# Nanobody mutations against an Aureispira DUF721 protein

The target is a DUF721 domain-containing protein from Aureispira.

Target sequence: MGFDIERENKKLRYRRTNDAPVGSVILRMLKAYGIEDKYFEARAKQLWHETMGPTISGYTQNIYVKNRKLYITISSASLRQEISYSKEKIRTFINEGIGQDFIKAVMIW

Starting nanobody, numbered sequentially rather than by an antibody scheme: QVQLVESGGGLVQAGDSLRLSCAASGRFFSGYAFGWFRQALGKEREFVAVISSSDGSTYYTDSVKGRFTISRDNAKNTVYLQMNSLKPEDTAVYYCARPANILIDGTPDPDGYGYWGQGTQVTVSS

Folding the sequences together gives this model.
Amino acid sequence: MGFDIERENKKLRYRRTNDAPVGSVILRMLKAYGIEDKYFEARAKQLWHETMGPTISGYTQNIYVKNRKLYITISSASLRQEISYSKEKIRTFINEGIGQDFIKAVMIW
Amino acid sequence: QVQLVESGGGLVQAGDSLRLSCAASGRFFSGYAFGWFRQALGKEREFVAVISSSDGSTYYTDSVKGRFTISRDNAKNTVYLQMNSLKPEDTAVYYCARPANILIDGTPDPDGYGYWGQGTQVTVSS
């Protein structure tokens, strides 16, 4: 893997503050380089830990994005069941935070 | 670090109105429920009002129903408590609170809240 996703994330954030309509150009670039899932995965991880508080963050084992689905692994069975009732709320606030209606579904396991 | 700032408290007479404000930063505010609690001298902190993030529904303790209104202004990242027909028994320090995570849609239980302001004093004289 020769592509540095963290470096590209910093460039994209900087460009969004300085450049007019860079969203569609950036999205086409992410798709062209095959890193769209990885880019939005990094954003989703940040938003999750920012909004869910230390207790839920501590039980979160893994977060990844594949085929526009957000997968979240929760180590507590009771917490996992409780969070599963909020899948649509999670999808909504993640999409709002990343600025794109990119995540189609949230999977809790 | 203080992330909720209450204001608008003061000394008023019975029957008067006051509006309390609770300001937060955008990321600390957006998508969360918020509650108001109060603590009178020598008493435990008690629930006053909550506003849900999901549909904006509100819930009040019985002693303030019809007199107090909780509301929010998402553009200003501020929650309000409009207090009308104030009584001496409303005298307390009023606290704004936010749940620890975005999934808690509000609760009268203070243990459901992870972040609290420093409080603003409301004193209602006869």

Every structure and every effect on binding described here comes from computation, not from experiment.

## The CDR1 loop

The first mutant, F28Y/F34M, ranks higher than the starting nanobody, which cannot be placed reliably on the target. Tyr28 in the binder's CDR1 lies against the target's Leu47, Thr51 and Phe93 and hydrogen-bonds to its Glu50, a plausible fit for a nonpolar ring with a polar tip. The binder's Met34 makes no consistent contact, though it could act through the nanobody's fold, so the credit cannot be divided. This mutant becomes the baseline, the design that is mutated next and used for comparison.

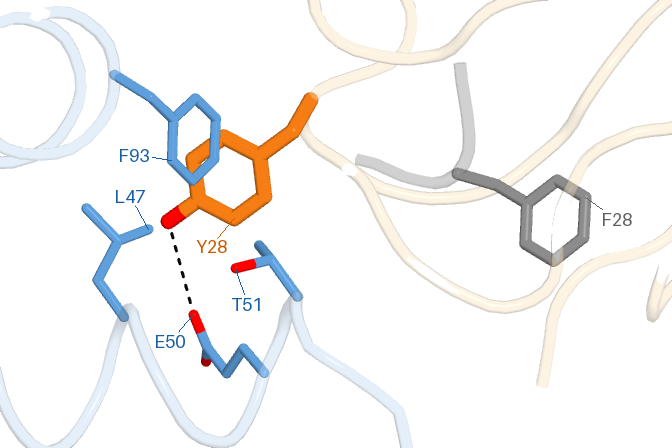
F28Y beside target Leu47, Glu50, Thr51 and Phe93, with the old binder laid onto the new pose, the old side chain gray, the new one orange and target residues blue. Here and below, any dashes link polar atoms that lie close in one sampled model; a bond that most other predictions lack is treated as absent in the text.

## CDR3 around position 103

L103M/D105G is predicted to destabilize the complex. In the baseline, the binder's Leu103 sits in a hydrophobic patch formed by target Met52, Ile83 and Ile90, while its Asp105 makes a salt bridge with target Lys89. Methionine keeps the patch contacts and also reaches target Ser86, but glycine has no side chain to pair with the lysine, and the pose shifts. The missing charge pair may contribute to the drop.

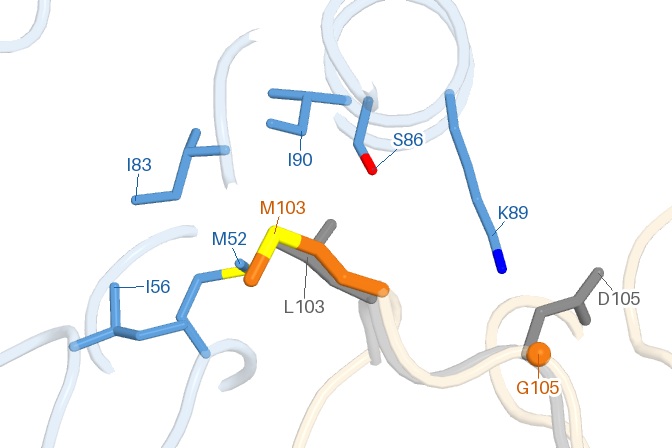
L103M/D105G with target Met52, Ile83, Ser86, Lys89 and Ile90.

Predicted binding is far weaker for N101L/L103Q, which has no dependable pose. The binder's Asn101 normally rests against target Met52 and Ile56, neighbors that might seem to suit leucine. However, the accompanying glutamine would bring a polar amide into the hydrophobic patch, where it could struggle to replace its hydrogen bonds to water.

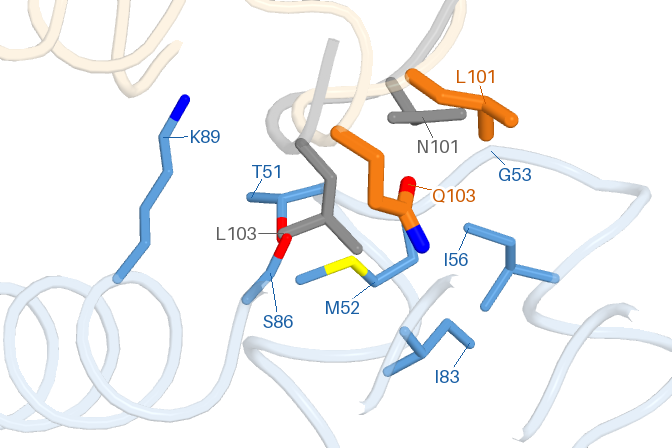
N101L/L103Q laid onto the baseline pose, near target Met52, Ile56, Ile83 and Ser86.

L103P/D105G ranks lower than the baseline, and its position on the target is uncertain. Glycine again removes the partner for target Lys89, while proline restricts the backbone and offers less reach toward target Met52, Ile83 and Ile90. Either could unsettle CDR3, so the baseline keeps Leu103 and Asp105.

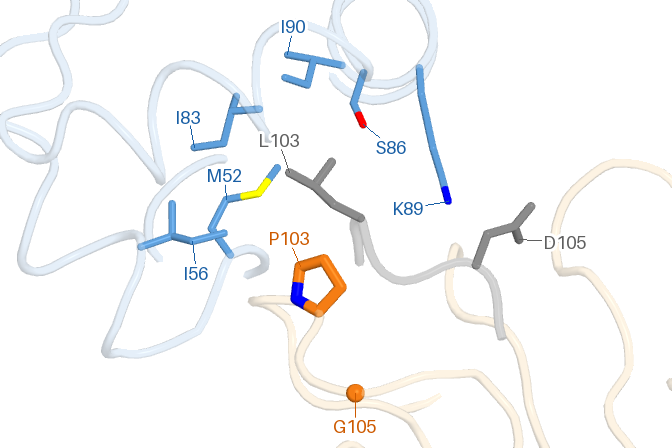
L103P/D105G laid onto the baseline pose, near target Met52, Ile83, Lys89 and Ile90.

## The middle of CDR1 and the base of CDR3

G31R/G112S is predicted to stabilize the complex and becomes the new baseline. The binder's Gly31 only grazes target Lys89, whereas Arg31 lies against target Phe93 and forms a salt bridge with Glu96. Arginine suits such a spot because its hydrocarbon stem can cover a ring while its charged end meets an acid. Position 112 has no lasting contact before or after, making Arg31 the likelier contributor. The gain comes even though binder Tyr28 leaves target Phe93 and binder Asp105 loses its bridge to target Lys89.

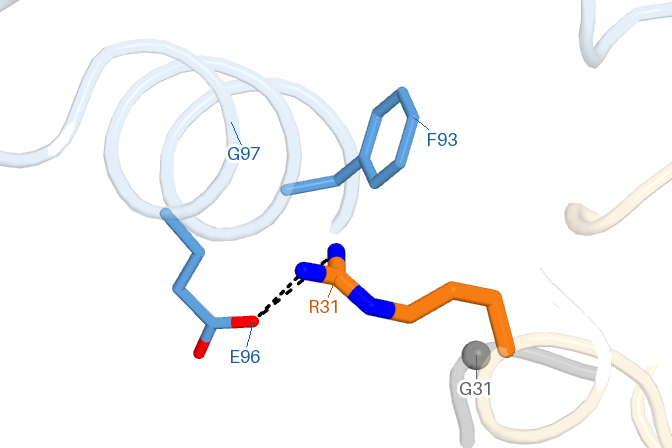
G31R with target Phe93, Glu96 and Gly97.

Predicted affinity is higher again with A33V/D111S, and both mutations are carried forward. Neither position engages the target consistently, before or after, but the salt bridge between binder Asp105 and target Lys89 returns. An indirect effect on loop shape is possible, although the contacts do not reveal how it would arise.

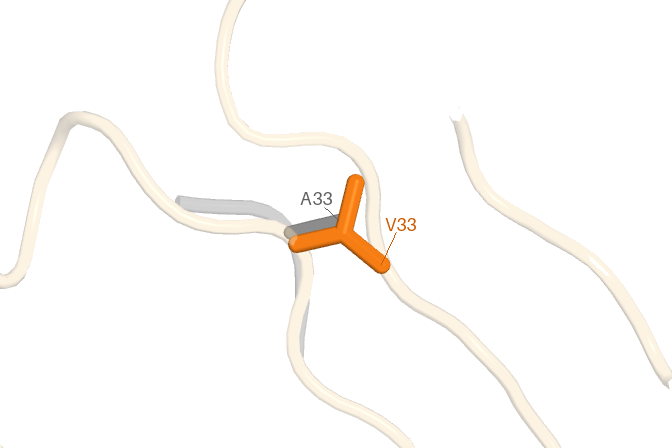
A33V, with no target residue near enough to be drawn.

## CDR3 and its CDR1 neighbors

L103V/Y115L is expected to be a much weaker binder. Leu103 now touches target Met52, Ile83, Ser86 and Ile90, and the shorter valine keeps these except for Ile83. Leu115 gives up the faint contact that binder Tyr115 has with target Pro54. In CDR1, Tyr28 regains target Phe93, while Arg31 fits less closely against target Glu96. Poorer filling of the hydrophobic patch may matter, but these modest changes do not fully explain so large a drop.

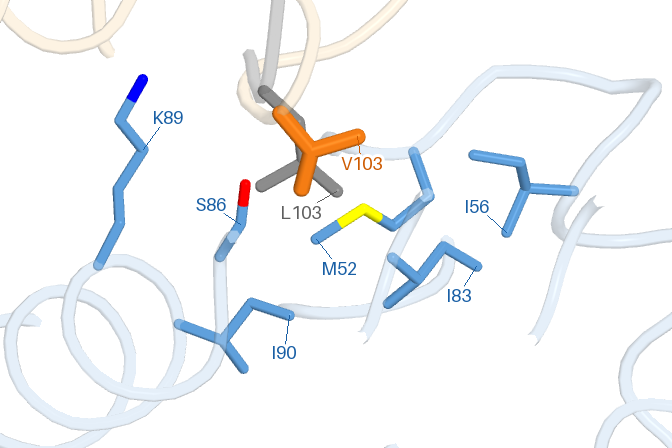
L103V with target Met52, Ile83, Ser86 and Ile90.

Y32L/D105W ranks far lower and cannot be positioned with confidence. In the baseline, the binder's Tyr32 hydrogen-bonds to the backbone of target Thr51, which a leucine side chain cannot do. Tryptophan, meanwhile, puts a bulky neutral ring in place of the acid that pairs with target Lys89. Polar anchors are thus removed from both loops at once, and either loss could be responsible.

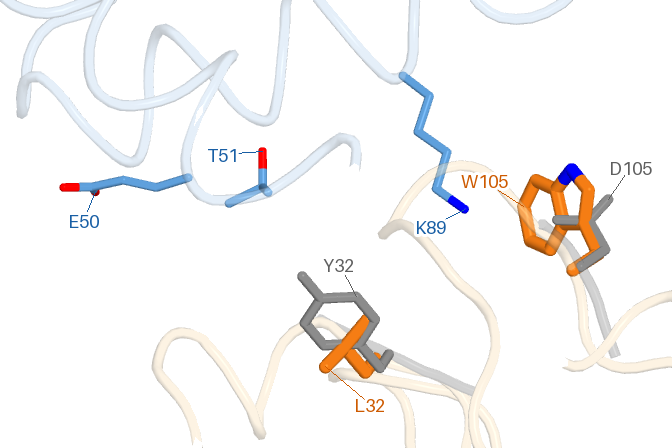
Y32L/D105W with target Glu50, Thr51 and Lys89.

For R27K/L103Y, predicted binding is much weaker, and no reliable pose emerges. The binder's Arg27 makes a salt bridge with target Glu50. Lysine preserves the charge, though not arginine's reach or its broad hydrogen-bonding end. Tyrosine at 103 would have to fit a rigid ring and a hydroxyl into the space that leucine occupies among target Met52, Ile83, Ser86 and Ile90.

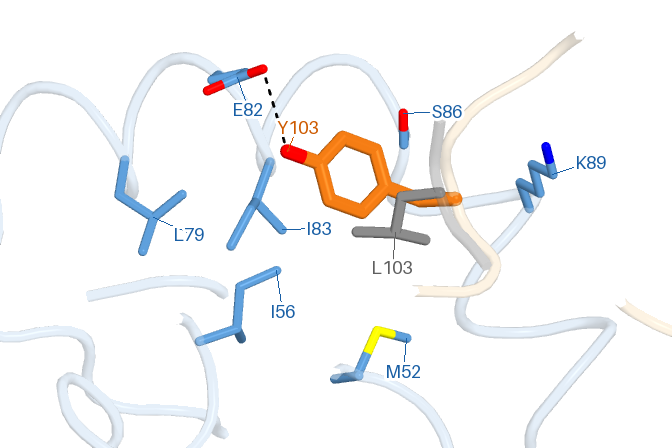
L103Y with target Met52, Ile56, Ile83, Ser86 and Lys89.

L103Y/Y115R is also predicted to destabilize the complex severely, again without a settled pose. Here Arg27 is intact, and the second mutation falls on a binder residue that only brushes target Pro54. Tyr103 is common to this mutant and the previous one, which suggests that it fits the patch poorly, although it is never tested alone.

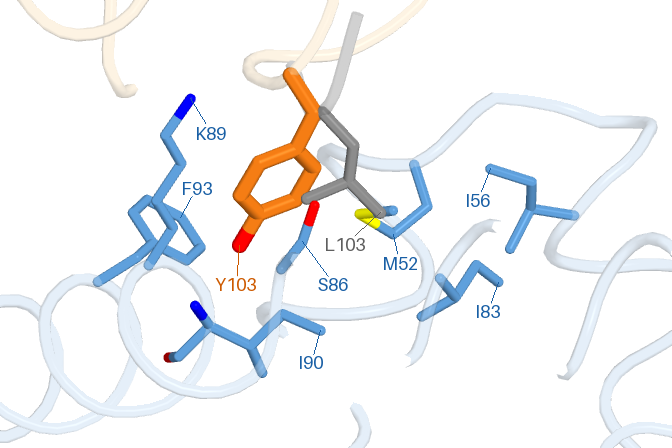
L103Y with target Met52, Ile83, Ser86, Ile90 and Phe93.

Predicted affinity is far lower for I102L/L103T, whose placement is unreliable. The binder's Ile102 nestles against target Thr51, Met52 and Phe93. Its main chain also hydrogen-bonds to the backbone of target Thr51 and to target Lys89. Leucine has the same size but branches differently, which could disturb this close fit. Next door, threonine would leave the hydrophobic patch with a smaller, more polar occupant.

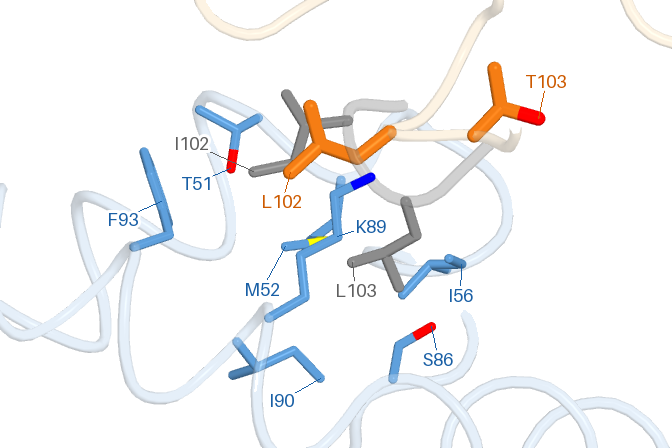
I102L/L103T laid onto the baseline pose, near target Thr51, Met52, Lys89, Ile90 and Phe93.

## Position 28 and the charged contacts

Y28T/I104W ranks far below the baseline. The binder's Tyr28 spans target Leu47, Glu50 and Thr51 and hydrogen-bonds to Glu50, but the short threonine reaches only Thr51. In CDR3, Trp104 just skims target Lys89, as Ile104 does, so the extra bulk adds no visible grip. The surface left uncovered at position 28 is the more evident explanation.

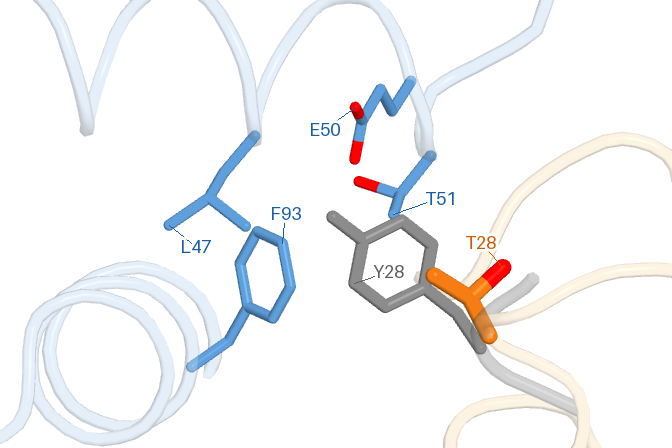
Y28T with target Leu47, Glu50, Thr51 and Phe93.

Y28D/N101D is expected to bind much more weakly, and its pose is unresolved. Aspartate at 28 would replace the ring with a short negative side chain near target Glu50, inviting repulsion. Aspartate at 101 keeps the shape of asparagine but would set a charge against the target's nonpolar Met52. Both changes look chemically unfavorable.

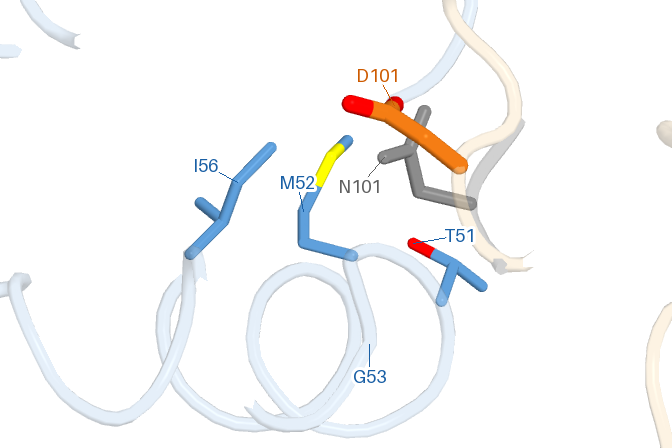
Y28D/N101D laid onto the baseline pose, showing N101D near target Thr51, Met52, Gly53 and Ile56.

Y28F/R31W ranks about level with the baseline, which stays in place. The binder's Phe28 still covers target Leu47, Glu50 and Thr51, without the hydrogen bond. Trp31 gives up the salt bridge to target Glu96 but spreads across Thr51, Phe93, Glu96 and Gly97, and binder Arg27 settles against target Glu50. Broader surface contact may be compensating for the lost polar bonds, so neither bond appears indispensable.

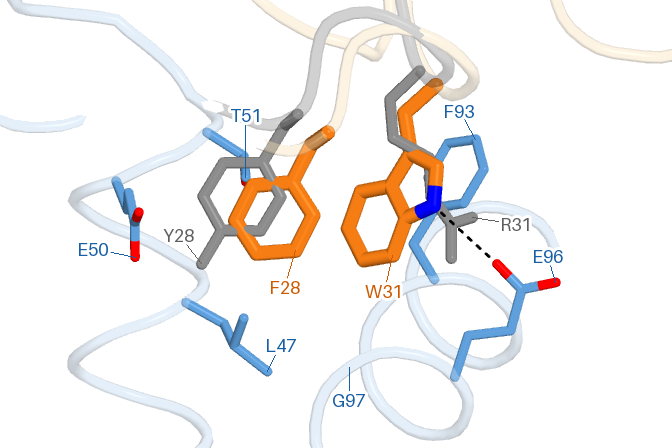
Y28F/R31W with target Leu47, Glu50, Thr51, Phe93, Glu96 and Gly97.

With L103K/D105E, predicted binding is far weaker and the nanobody finds no convincing placement. Glutamate retains the negative charge that pairs with target Lys89. Lysine at 103, however, would put a positive charge in the hydrophobic patch, close to that same target lysine, making it the more suspect change.

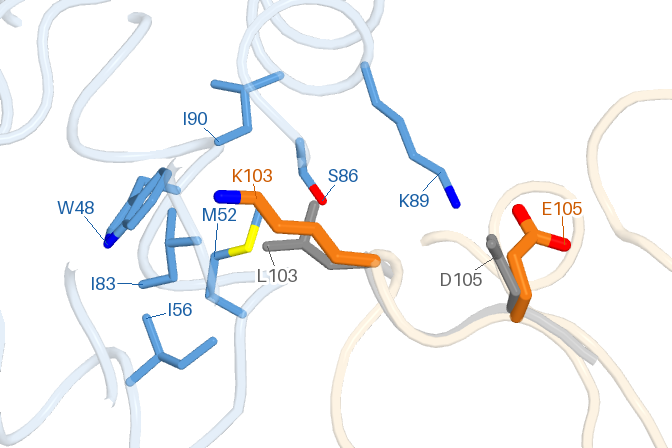
L103K/D105E laid onto the baseline pose, near target Met52, Ile83, Ser86, Lys89 and Ile90.

Y28L/D105E is expected to be a stronger binder and takes over as the baseline. The binder's Leu28 keeps target Leu47 but trades Glu50 and Thr51 for Phe93, Glu96 and Gly97, so it bridges two helical stretches of the target. Glu105 maintains the salt bridge to target Lys89, which supports blaming Lys103 in the previous mutant.

The neighbors adjust too. Binder Arg27 now lies along target Leu47 and Glu50, and binder Arg31 gains a hydrogen bond to target Thr92. In CDR3, Ile102 loses its contact with target Met52 and its backbone bond to Lys89, and Leu103 no longer reaches target Ile83. A better-seated CDR1 may outweigh these losses, though the longer Glu105 could also contribute.

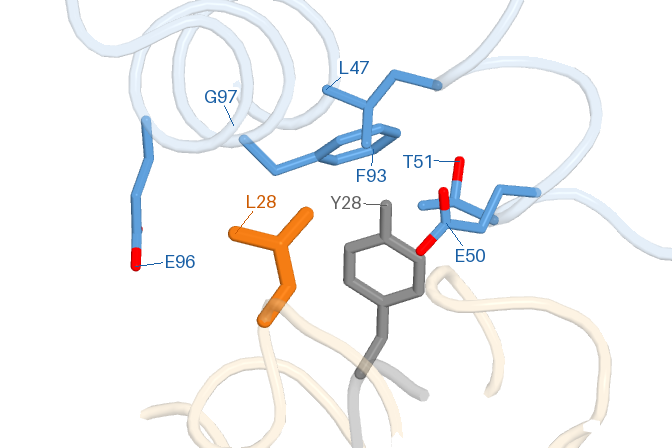
Y28L with target Leu47, Glu50, Thr51, Phe93, Glu96 and Gly97.

## CDR1 positions 27, 31 and 32

R27Y/Y32K is predicted to destabilize the complex greatly, leaving its pose in doubt. Tyrosine at 27 might cover target Leu47, but it cannot reproduce arginine's salt bridge to Glu50. The binder's Tyr32 now touches target Glu50 and Thr51 only lightly, though its ring may help shape the loop in a way that a flexible lysine cannot.

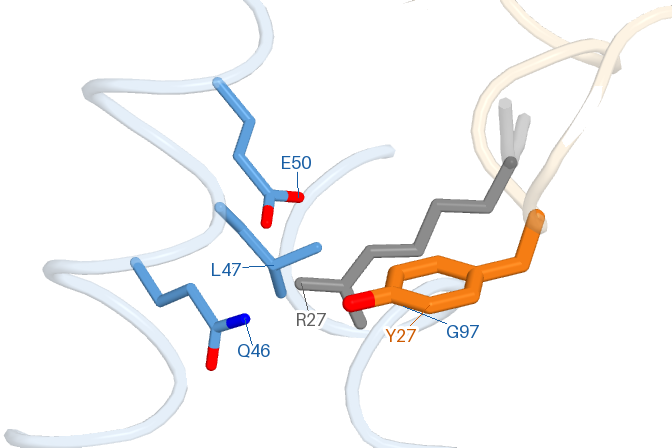
R27Y with target Gln46, Leu47, Glu50 and Gly97.

Predicted affinity is much lower for R27F/R31L, which also lacks a trustworthy pose. The binder loses the partners for both target Glu50 and Glu96, along with the hydrogen bond to target Thr92. Since the mutant carrying Trp31 holds its rank, the Glu96 bridge alone is an unlikely explanation. The loss of Arg27 probably matters, and leucine at 31 may cover too little surface to compensate.

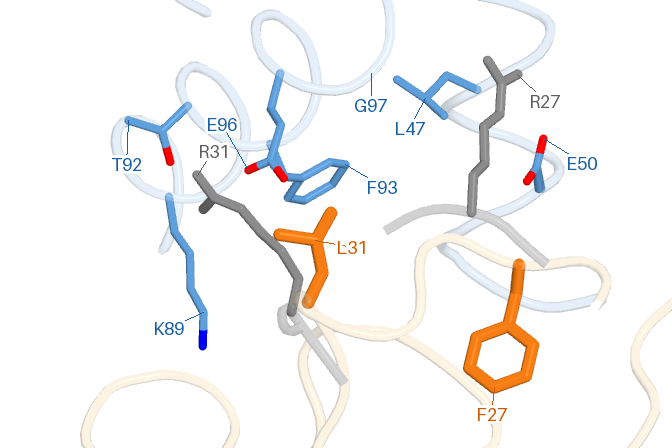
R27F/R31L laid onto the baseline pose, near target Leu47, Glu50, Thr92, Phe93 and Glu96.

## The whole interface

The best design overall is the Y28L/D105E mutant, which differs from the start by F28L/G31R/A33V/F34M/D105E/D111S/G112S. It ranks far higher than the starting nanobody, and its interface is modelled with confidence.

Final sequence: QVQLVESGGGLVQAGDSLRLSCAASGRLFSRYVMGWFRQALGKEREFVAVISSSDGSTYYTDSVKGRFTISRDNAKNTVYLQMNSLKPEDTAVYYCARPANILIEGTPDPSSYGYWGQGTQVTVSS

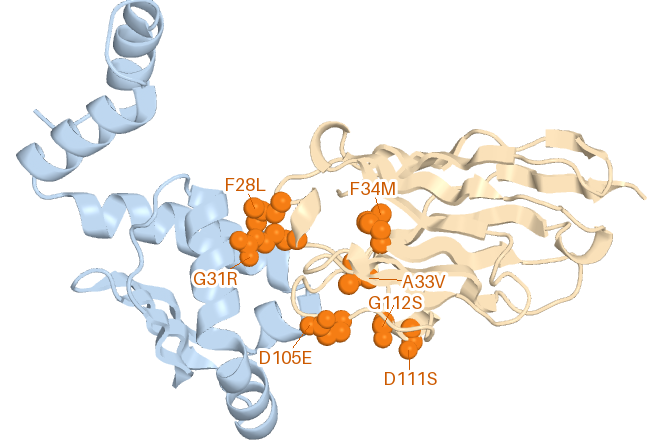
The whole final complex, with the target pale blue, the binder pale orange and the side chains that differ from the start as orange spheres.

The predictions favor a binder that covers the target's nonpolar helical surface and pairs with the charges around it. In CDR1, they favor a sizeable, largely nonpolar residue at 28, with leucine against target Leu47 and Phe93 in the top design. Arg27 supplies the partner for target Glu50. Position 31 suits a large side chain over target Phe93 and Glu96, either arginine or, alongside Phe28, tryptophan.

In CDR3, they favor Asn101 beside target Met52, Ile102 with its backbone bonded to target Thr51, and Leu103 among target Met52, Ser86 and Ile90. Position 105 suits an acid, aspartate or glutamate, facing target Lys89.

The predictions argue against short polar or acidic residues at 28, against removing the acid at 105, and against replacing Arg27, Tyr32 or Leu103. Every mutant altered at 103 ranks lower, whether the newcomer is polar, charged, aromatic or another nonpolar residue. Because all mutations are tested in pairs, these preferences for individual positions remain inferences.